The starting design was a 72-residue minibinder modelled against carbon monoxide dehydrogenase subunit G (CoxG). Its N-terminal loop and first helix lay along target helices and loops, while its largely hydrophobic second helix sat between the target's helices and strands.

Target sequence: MELNDEIVINAPQDRVYAALNDPEVLKQCIPGCEELIKHSDTELEAKVVLKIGPVKARFSGNVVLDQSGAPDTFSLTGQGNGGAAGHAKGGADVSLIADGDTTVLRYAAKAEIGGKLAQLGSRLIQSTAKKLAAKFFKSFAEVVNEDASVQA

Starting design: SESRRRFFELSPRERARIFRRIMEEMLEIFKEEVLKVVREGRSPEIVRALTPFFYFILLIPLLIAYFVTSNN

In silico complex, binder last:
């Protein structure tokens, strides 16, 4: 499965900068995250439990951040393990391109699933996953490009 | 009255709440798709096998968004 998109961020590139920071803040971003461990400046490990309707699913995984091309590029590689249910691997390459007072973010992501049952349903699930990833970036672009309302 | 601040002026925790809200919205859509599969007589084992893949895919854009906004 492949995902490609480009968004404009209304901020100069020196404000748009890849770093692996406070894992407690990142843990708050991830629904169902029970553990998030920063093993180094470039490696995270997570354990997540999701309750989806009548189903409870567990996911563990790791991601490695490659910042060798900072501040212009970075990449993610990672894998996830759902036990006997299946596994996933993939990553993303990200480019940040300065355009005056704005930044263009381009990404190319790939993901693969394995496991017997996951492969049986993969076509429908890949279509849905692509739509959800695109909706995430649309919402992200709207939020970063609009004035945020914060109640006092 | 409500003050207006740009996203990059928010604290890291305020930004995390926004990202969490977006993730929760995506998971609600995924939950509805899962319920369709269950109602069509597909077994919970298929749902359990596919959920890690969905979540792994959603984590990619979240991590990109988090990383590019964590510079302060």
């Amino acid at each position: 499965m492949e995902l490609n998109d480009e968004i404009v961020i209304n901020a100069p590139q020196d404000r748009v900068y890849a770093a692996l920071n406070d894992p407690e803040v990142l843990k708050q971003c991830i629904p169902g995250c029970e553990e998030l461990i920063k093993h180094s400046d470039t490696e995270l490990e997570a354990k997540v439990v999701l309750k989806i309707g009548p189903v409870k699913a567990r996911f563990s995984g790791n991601v490695v951040l490659d910042q060798s091309g900072a501040p212009d590029t970075f990449s993610l590689t990672g894998q996830g393990n759902g036990g006997a249910a299946g596994h996933a691997k993939g990553g993303a390459d990200v480019s940040l391109i300065a355009d005056g007072d704005t930044t263009v973010l381009r990404y190319a992501a790939k993901a693969e699933i394995g496991g017997k049952l996951a492969q049986l349903g993969s076509r429908l699930i890949q279509s849905t996953a692509k739509k959800l990833a695109a909706k995430f970036f649309k919402s992200f672009a709207e939020v970063v490009n609009e004035d945020a309302s914060v109640q006092a | 009255s409500e003050s207006r601040r740009r996203f990059f002026e928010l604290s890291p925790r305020e930004r995390a709440r926004i990202f969490r809200r977006i993730m929760e919205e995506m998971l609600e859509i995924f939950k509805e798709e899962v319920l369709k599969v269950v109602r069509e007589g597909r077994s919970p084992e298929i749902v359990r096998a596919l959920t890690p893949f969905f979540y792994f895919i959603l984590l990619i854009p979240l991590l990109i968004a988090y990383f590019v906004t964590s510079n302060n």

All structures and binding effects described here were computed, and none was measured. Each candidate applied three swaps to the parent, the best design at that point. Swapped positions belong to the binder, and residues of CoxG are marked as the target's.

## Candidate 1

Glu2→Arg + Arg6→Ser + Thr51→Phe replaced a peripheral glutamate, an arginine hydrogen-bonded to the target Asn10 backbone, and a threonine touching target Ala57. The swaps were predicted to be tolerated, and the parent stayed. Phe51 added target Ile52, Val55 and Lys56, perhaps offsetting the lost hydrogen bond.

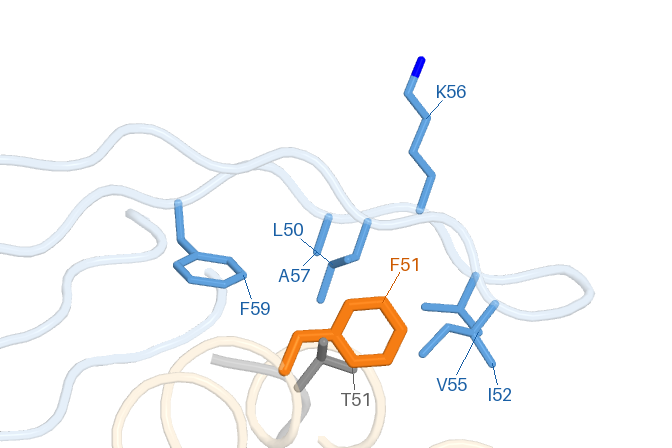
Thr51→Phe is shown with the old side chain gray, the new one orange, and target residues including Val55 and Ala57 blue. Here and below, any dashes link polar atoms that lie close in one sampled model; only those that persist from model to model count as bonds in the text.

## Candidate 2

Before Ile64→Thr + Phe67→Met + Ser70→Leu, Ile64 touched target Val94, Leu105, Tyr107 and Phe137, Phe67 lay against target Phe74 and Leu76, and Ser70 hydrogen-bonded to target Ala19 and Asn21. Predicted affinity was lower. Thr64 kept only target Val94, Met67 shifted partners, and Leu70 lost the hydrogen bonds. Poorer packing and polar anchoring may both have contributed.

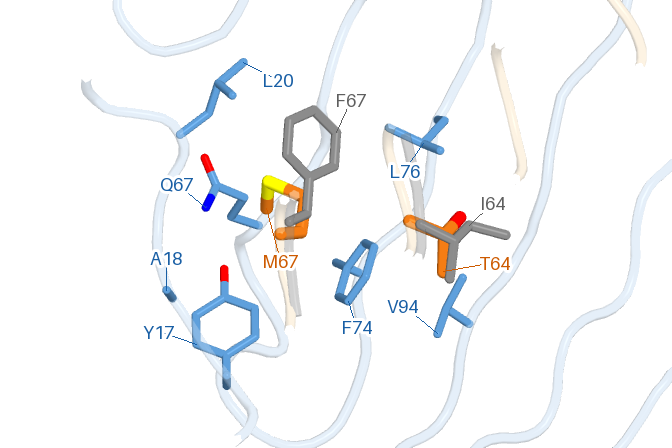
Phe67→Met + Ile64→Thr appear with target Leu20, Phe74 and Val94.

## Candidate 3

Glu2→Ser + Ala49→Glu + Pro61→Phe changed the peripheral glutamate, an alanine beside target Ala85 and Leu117, and a proline against target Ala133, Phe136 and Phe137. The candidate outperformed the parent in silico and replaced it. Glu49 reached target Lys116, and Phe61 added target Leu3 and Leu132. Removing proline plausibly steadied the helix, although that swap was not isolated.

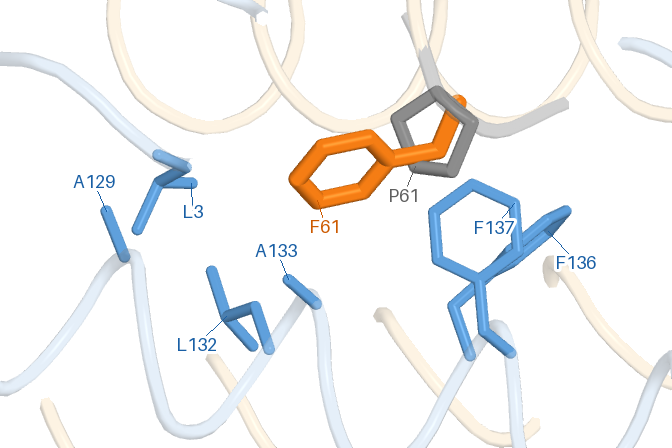
Pro61→Phe is drawn with target Leu3, Phe136 and Phe137.

## Candidate 4

Leu27→Ala + Ile46→Lys + Phe61→Pro altered side chains touching, respectively, target Pro31 and Leu50, target Leu120, and the patch around target Phe136. This design was less likely to bind, by the model. Ala27 made no lasting contact, Lys46 moved to target Leu117, and Pro61 gave up target Leu3 and Leu132. Reduced hydrophobic packing was a likely cause.

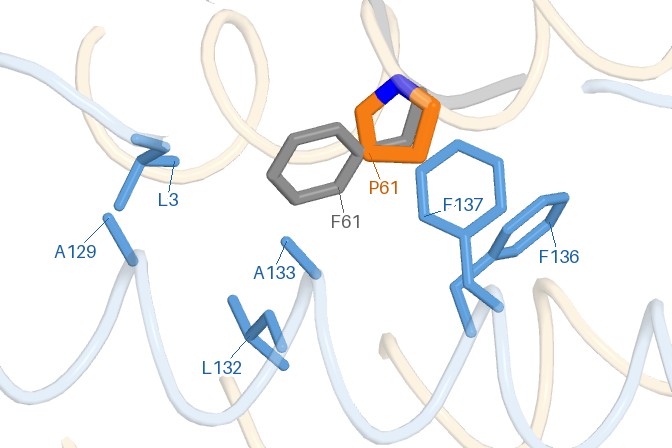
Phe61→Pro appears with target Leu3, Leu132 and Phe136.

## Candidate 5

In Lys31→Ile + Tyr55→Met + Asn71→Val, the lysine had touched target Ile52 and the asparagine target Tyr17, while the tyrosine hydrogen-bonded to the target Pro31 backbone. Predicted affinity was about unchanged, so the parent remained. Met55 lost that bond but still met target Val48, Leu50 and Phe59, suggesting that nonpolar packing sufficed.

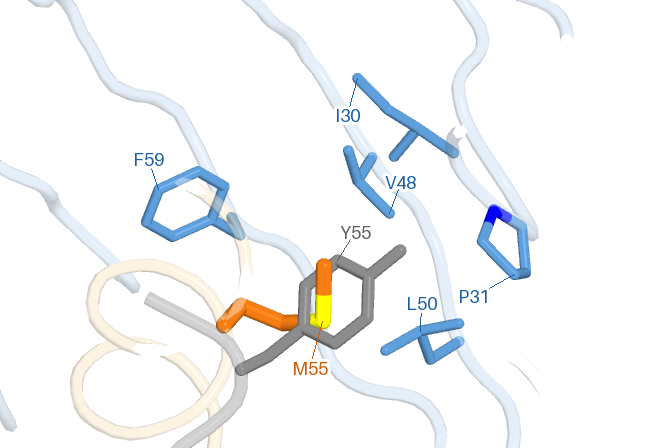
Tyr55→Met is shown with target Pro31, Val48 and Leu50.

## Candidate 6

Ser3→Arg + Met26→Ala + Phe61→Leu replaced an unengaged serine and two side chains that both touched target Leu132 and Phe136. The candidate drew level in the prediction and was not kept. Ala26 only grazed the target, while Leu61 retained target Ala133, Phe136 and Phe137 and added Tyr107. Position 61 apparently did not need a ring.

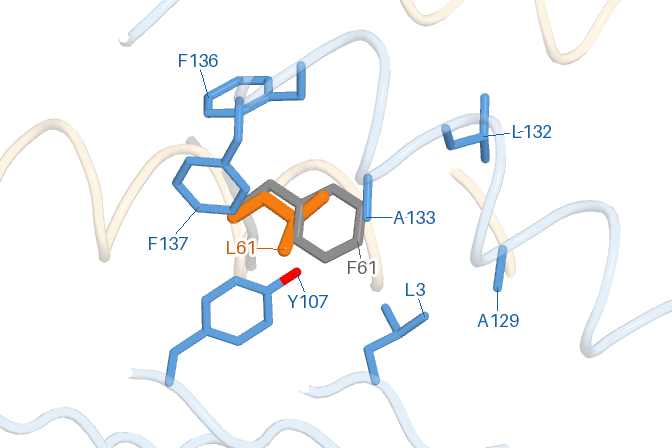
Phe61→Leu is drawn with target Tyr107, Phe136 and Phe137.

## Candidate 7

Pro52→Ile + Phe56→His + Val68→Thr changed a proline at target Ala85, a phenylalanine spanning the strands around target Ala88, and a valine among target Val16, Phe74, Leu105 and Phe140. It came out ahead in the prediction and became the parent. Binder Ile52 met target Ala57, His56 kept only target Ala88, and Thr68 formed a backbone hydrogen bond with target Tyr17. Since packing shrank at positions 56 and 68, the gain may have reflected removal of another helical proline.

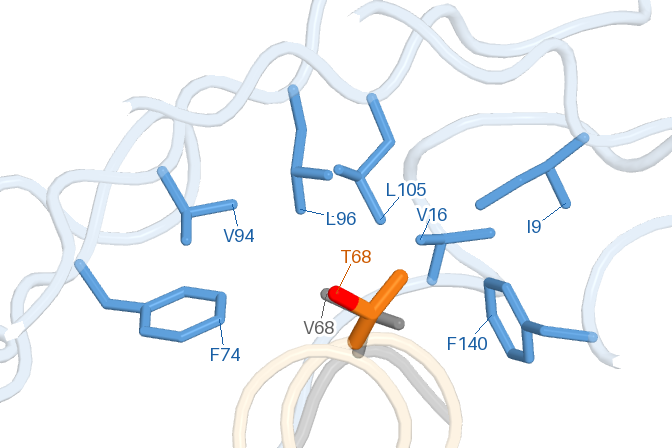
Val68→Thr appears with target Val16, Phe74 and Leu105.

## Candidate 8

Before Arg48→Leu + Ile60→Tyr + Ala65→Ile, these positions touched target Ala57 and Ala85, Gly90 and Gly91, and Phe136 and Phe140, respectively. The swaps were neutral in silico and were dropped. Tyr60 hydrogen-bonded to the backbones of target Gly78 and Gly90, and Ile65 added target Phe137. The contacts did not explain the lack of benefit.

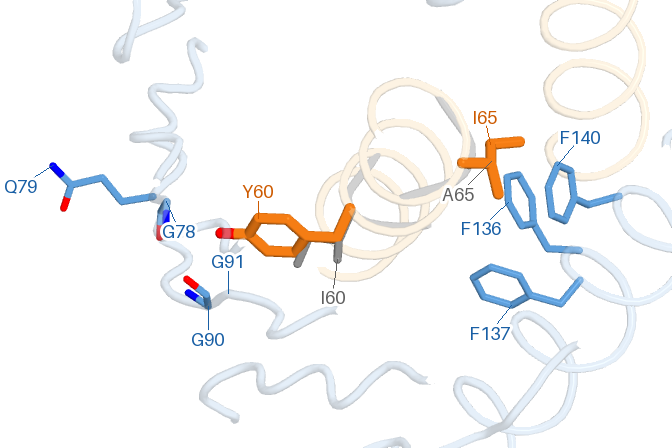
Ile60→Tyr + Ala65→Ile are shown with target Gly78, Gly90 and Phe137.

## Candidate 9

Ile46→Glu + Tyr55→Phe + Ile60→Val affected packing at target Leu120, the hydrogen bond to target Pro31, and packing at target Gly90 and Gly91. The model found binding about equally likely, and the parent stood. Glu46 and Val60 made only marginal contact. Phe55 stayed on target Val48 and Leu50, again suggesting that the hydroxyl was dispensable.

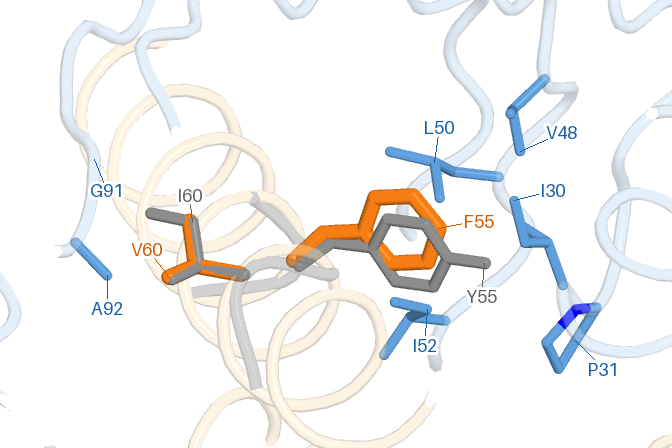
Tyr55→Phe + Ile60→Val appear with target Pro31, Val48 and Gly91.

## Candidate 10

Ile18→Tyr + Tyr55→Trp + His56→Leu replaced residues resting on target Val143, on Val48, Leu50 and Phe59, and on Ala88, respectively. Predicted affinity held steady, leaving the parent in place. Trp55 and Leu56 both reached more of the target strands, though the bond to target Pro31 disappeared. The region seemed to accommodate bulk without rewarding it.

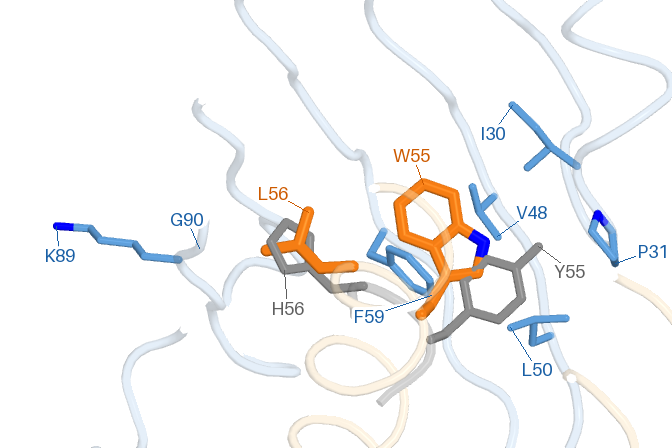
Tyr55→Trp + His56→Leu are drawn with target Ile30, Phe59 and Lys89.

## Candidate 11

In Arg17→Met + Leu27→Trp + Ala65→Met, the arginine had no regular partner, the leucine touched target Pro31 and Ile52, and the alanine faced target Phe136 and Phe140. The design underperformed in silico. Met65 kept its partners, but Trp27 moved to target Leu50, and binder Phe19 and Arg20 lost contacts. Added bulk may have displaced the first helix.

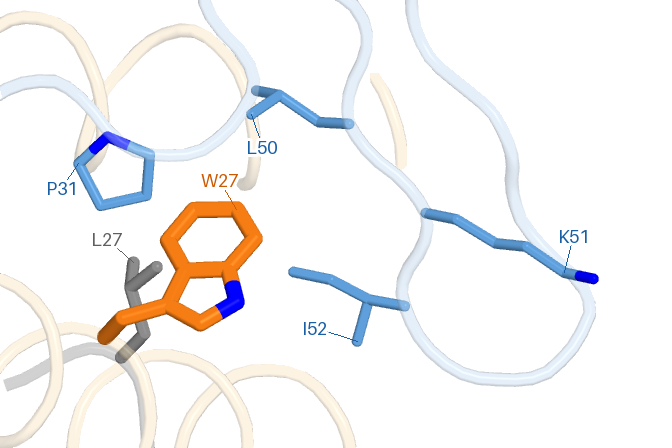
Leu27→Trp is shown with target Pro31, Leu50 and Ile52.

## Candidate 12

Met26→Asn + Glu49→Ala + Phe61→Leu changed two residues on target Leu132 and Phe136, plus a glutamate hydrogen-bonded to the target Lys116 backbone. The set was predicted to be tolerated but was not adopted. Asn26 kept only target Phe136 and Ala49 only target Leu117, while Leu61 still met both target Phe136 and Phe137. The glutamate's bond thus appeared inessential.

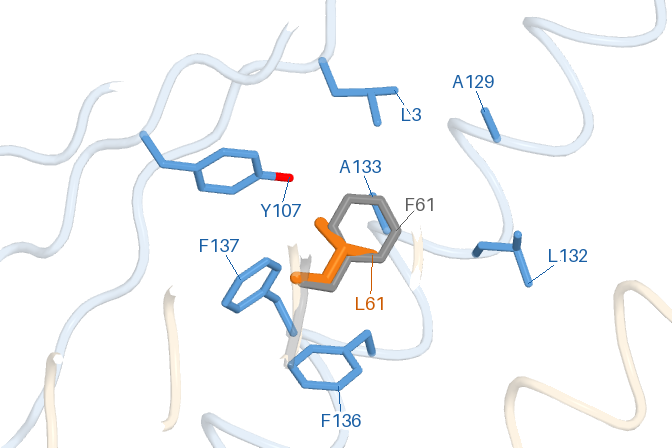
Phe61→Leu appears with target Ala133, Phe136 and Phe137.

## Candidate 13

Ser3→Asn + Ile22→Tyr + Met26→Ile replaced the unengaged serine and two residues lying along the target helix around Phe136. It came out behind in the prediction. Tyr22 added target Val143 and a hydrogen bond to the target Ser139 backbone, and Ile26 kept methionine's partners. These contacts did not explain the decline, though crowding was possible.

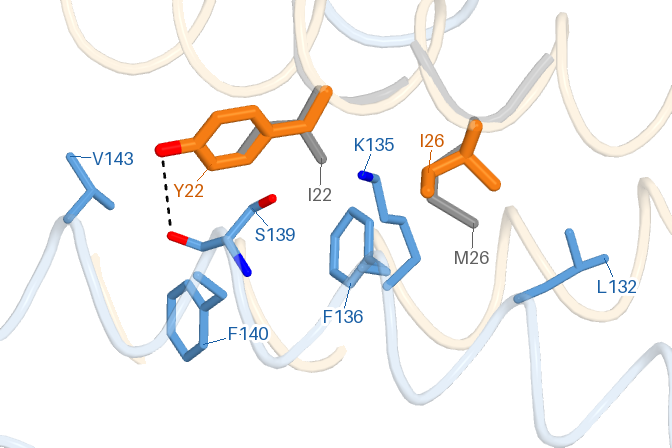
Ile22→Tyr + Met26→Ile are drawn with target Leu132, Phe136 and Ser139.

## Candidate 14

Glu49→Ala + His56→Phe + Thr68→Val restored starting residues at positions that touched target Lys116, Ala88 and Leu105, respectively. The candidate matched the parent in silico without replacing it. Ala49 lost its hydrogen bond, while Phe56 and Val68 regained broader packing. By elimination, this pointed to the proline replacements as the likelier source of the earlier gains.

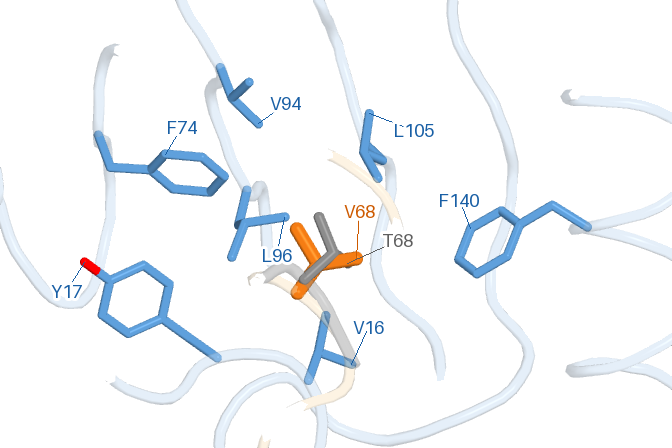
Thr68→Val is shown with target Val16, Tyr17 and Phe140.

## Candidate 15

Before Arg13→Ser + Ile22→Val + Phe53→Tyr, Arg13 brushed target Gln28, Ile22 met target Phe136 and Ser139, and Phe53 sat among target Ala111, Ile113, Leu117 and Ile125. Predicted affinity was similar, and the parent was retained. Val22 preserved its contacts, while Tyr53 hydrogen-bonded to the target Ala111 backbone, perhaps only repaying the cost of burying a hydroxyl.

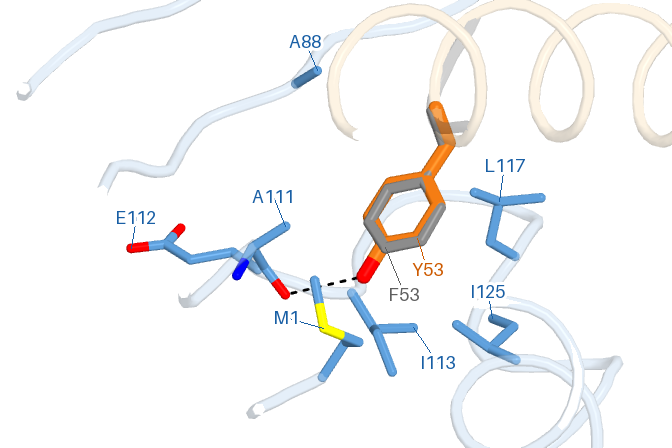
Phe53→Tyr appears with target Ala111, Ile113 and Ile125.

## Candidate 16

Arg6→Val + Thr51→Ser + Ile52→Val shortened an arginine salt-bridged to target Asp147 and residues touching target Val55 and Ala57. The prediction hardly moved, and the swaps were set aside. Ser51 kept target Val55, and Val52 shifted to target Phe59. Binder Arg4 took over the salt bridge, probably compensating for Arg6.

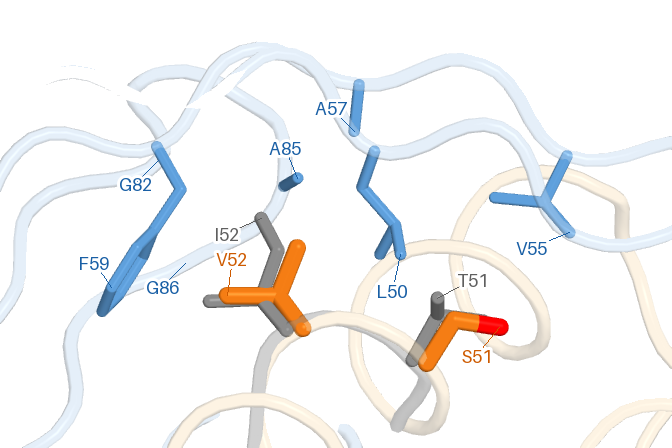
Ile52→Val + Thr51→Ser are drawn with target Val55, Ala57 and Phe59.

## Candidate 17

Arg42→Tyr + Arg48→Lys + Asn72→Phe replaced one arginine on target Leu120, another on target Ala57 and Ala85, and a terminal asparagine that skimmed target Asn21. The combination was predicted to be advantageous and was carried forward. Tyr42 kept its partner, Lys48 added target Val55, and Phe72 settled against target Ile9, Ala11, Pro12, Gln13 and Thr103. A new terminal anchor was a plausible reason, but the swaps were not separated.

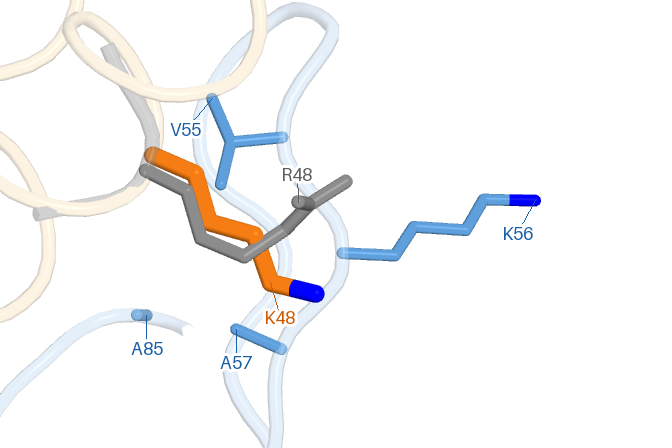
Arg48→Lys is shown with target Val55, Ala57 and Ala85.

## Candidate 18

Glu14→Asp + Leu35→Phe + Phe54→Met changed two fringe residues and a phenylalanine against target Ile125, Thr128, Ala129 and Leu132. By the model, binding was about as likely as before, so the parent stayed. Met54 lost target Ile125 while Phe35 engaged target Gly53 and Pro54, possibly an even trade.

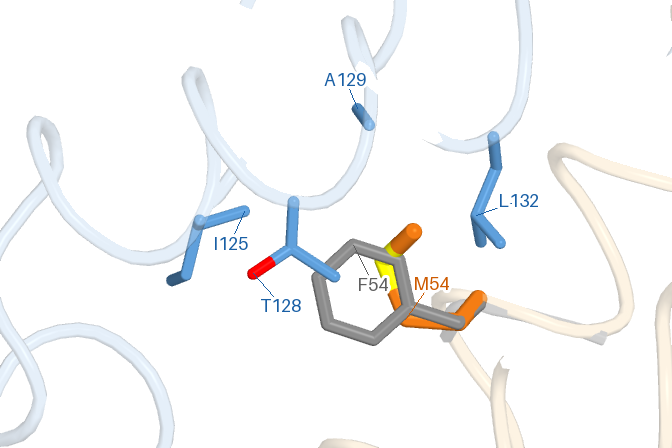
Phe54→Met appears with target Ile125, Thr128 and Leu132.

## Candidate 19

In Glu49→Phe + Ile52→Met + His56→Ile, the glutamate had hydrogen-bonded to target Lys116, and the other two shared target Phe59. The set was predicted to be damaging. Phe49 and Met52 moved toward target His87, Ile56 touched only target Gly80, and binder Lys48 lost target Val55 and Ala85. Larger side chains at 49 and 52 may have unseated this end of the helix.

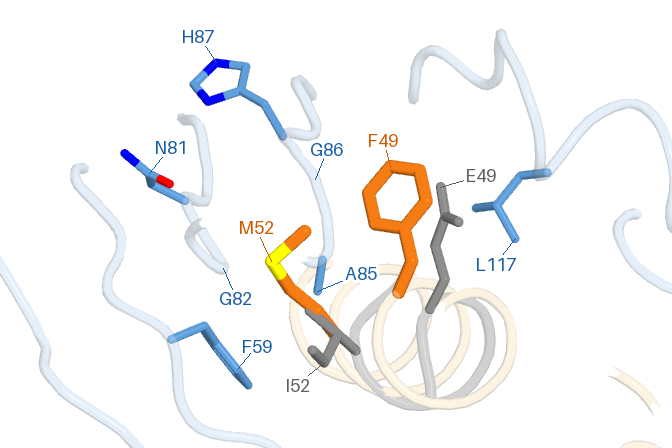
Glu49→Phe + Ile52→Met are drawn with target Phe59, Ala85 and His87.

## Final design and target preferences

Candidate 17 was the best overall, with far higher predicted affinity than the starting design. It carried Glu2→Ser + Ala49→Glu + Pro61→Phe from candidate 3, Pro52→Ile + Phe56→His + Val68→Thr from candidate 7, and its own Arg42→Tyr + Arg48→Lys + Asn72→Phe. Its interface was modelled with confidence.

Final sequence: SSSRRRFFELSPRERARIFRRIMEEMLEIFKEEVLKVVREGYSPEIVKELTIFFYHILLIFLLIAYFTTSNF

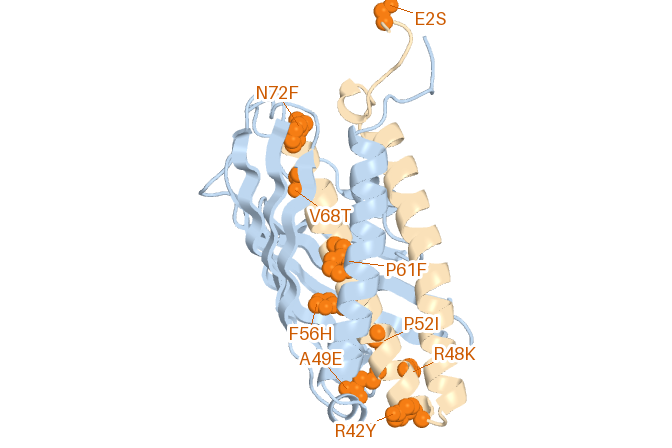
The final complex is shown with the target pale blue, the binder pale orange, and side chains that differ from the start as orange spheres.

The predictions favored a hydrophobic second helix without proline at binder positions 52 and 61. Isoleucine or valine suited 52, near target Phe59, and phenylalanine or leucine suited 61, against target Phe136 and Phe137. An aromatic residue at 53 and large, mostly nonpolar residues at 54 and 55 maintained the central packing. Ile64, Phe67 and Ser70 seemed worth preserving, although they were tested only together. Likewise, a terminal phenylalanine near target Ile9 and Pro12 was favored in company with Tyr42 and Lys48.

On the first helix, the predictions favored medium-sized aliphatic residues: isoleucine or valine at 22 and leucine at 27. Extra hydrogen bonds from 53 or 60 brought no evident gain. The changes to avoid, each implicated only within a group of swaps, were proline at 61, threonine at 64, alanine or tryptophan at 27, tyrosine at 22, and combined bulk at 49 and 52.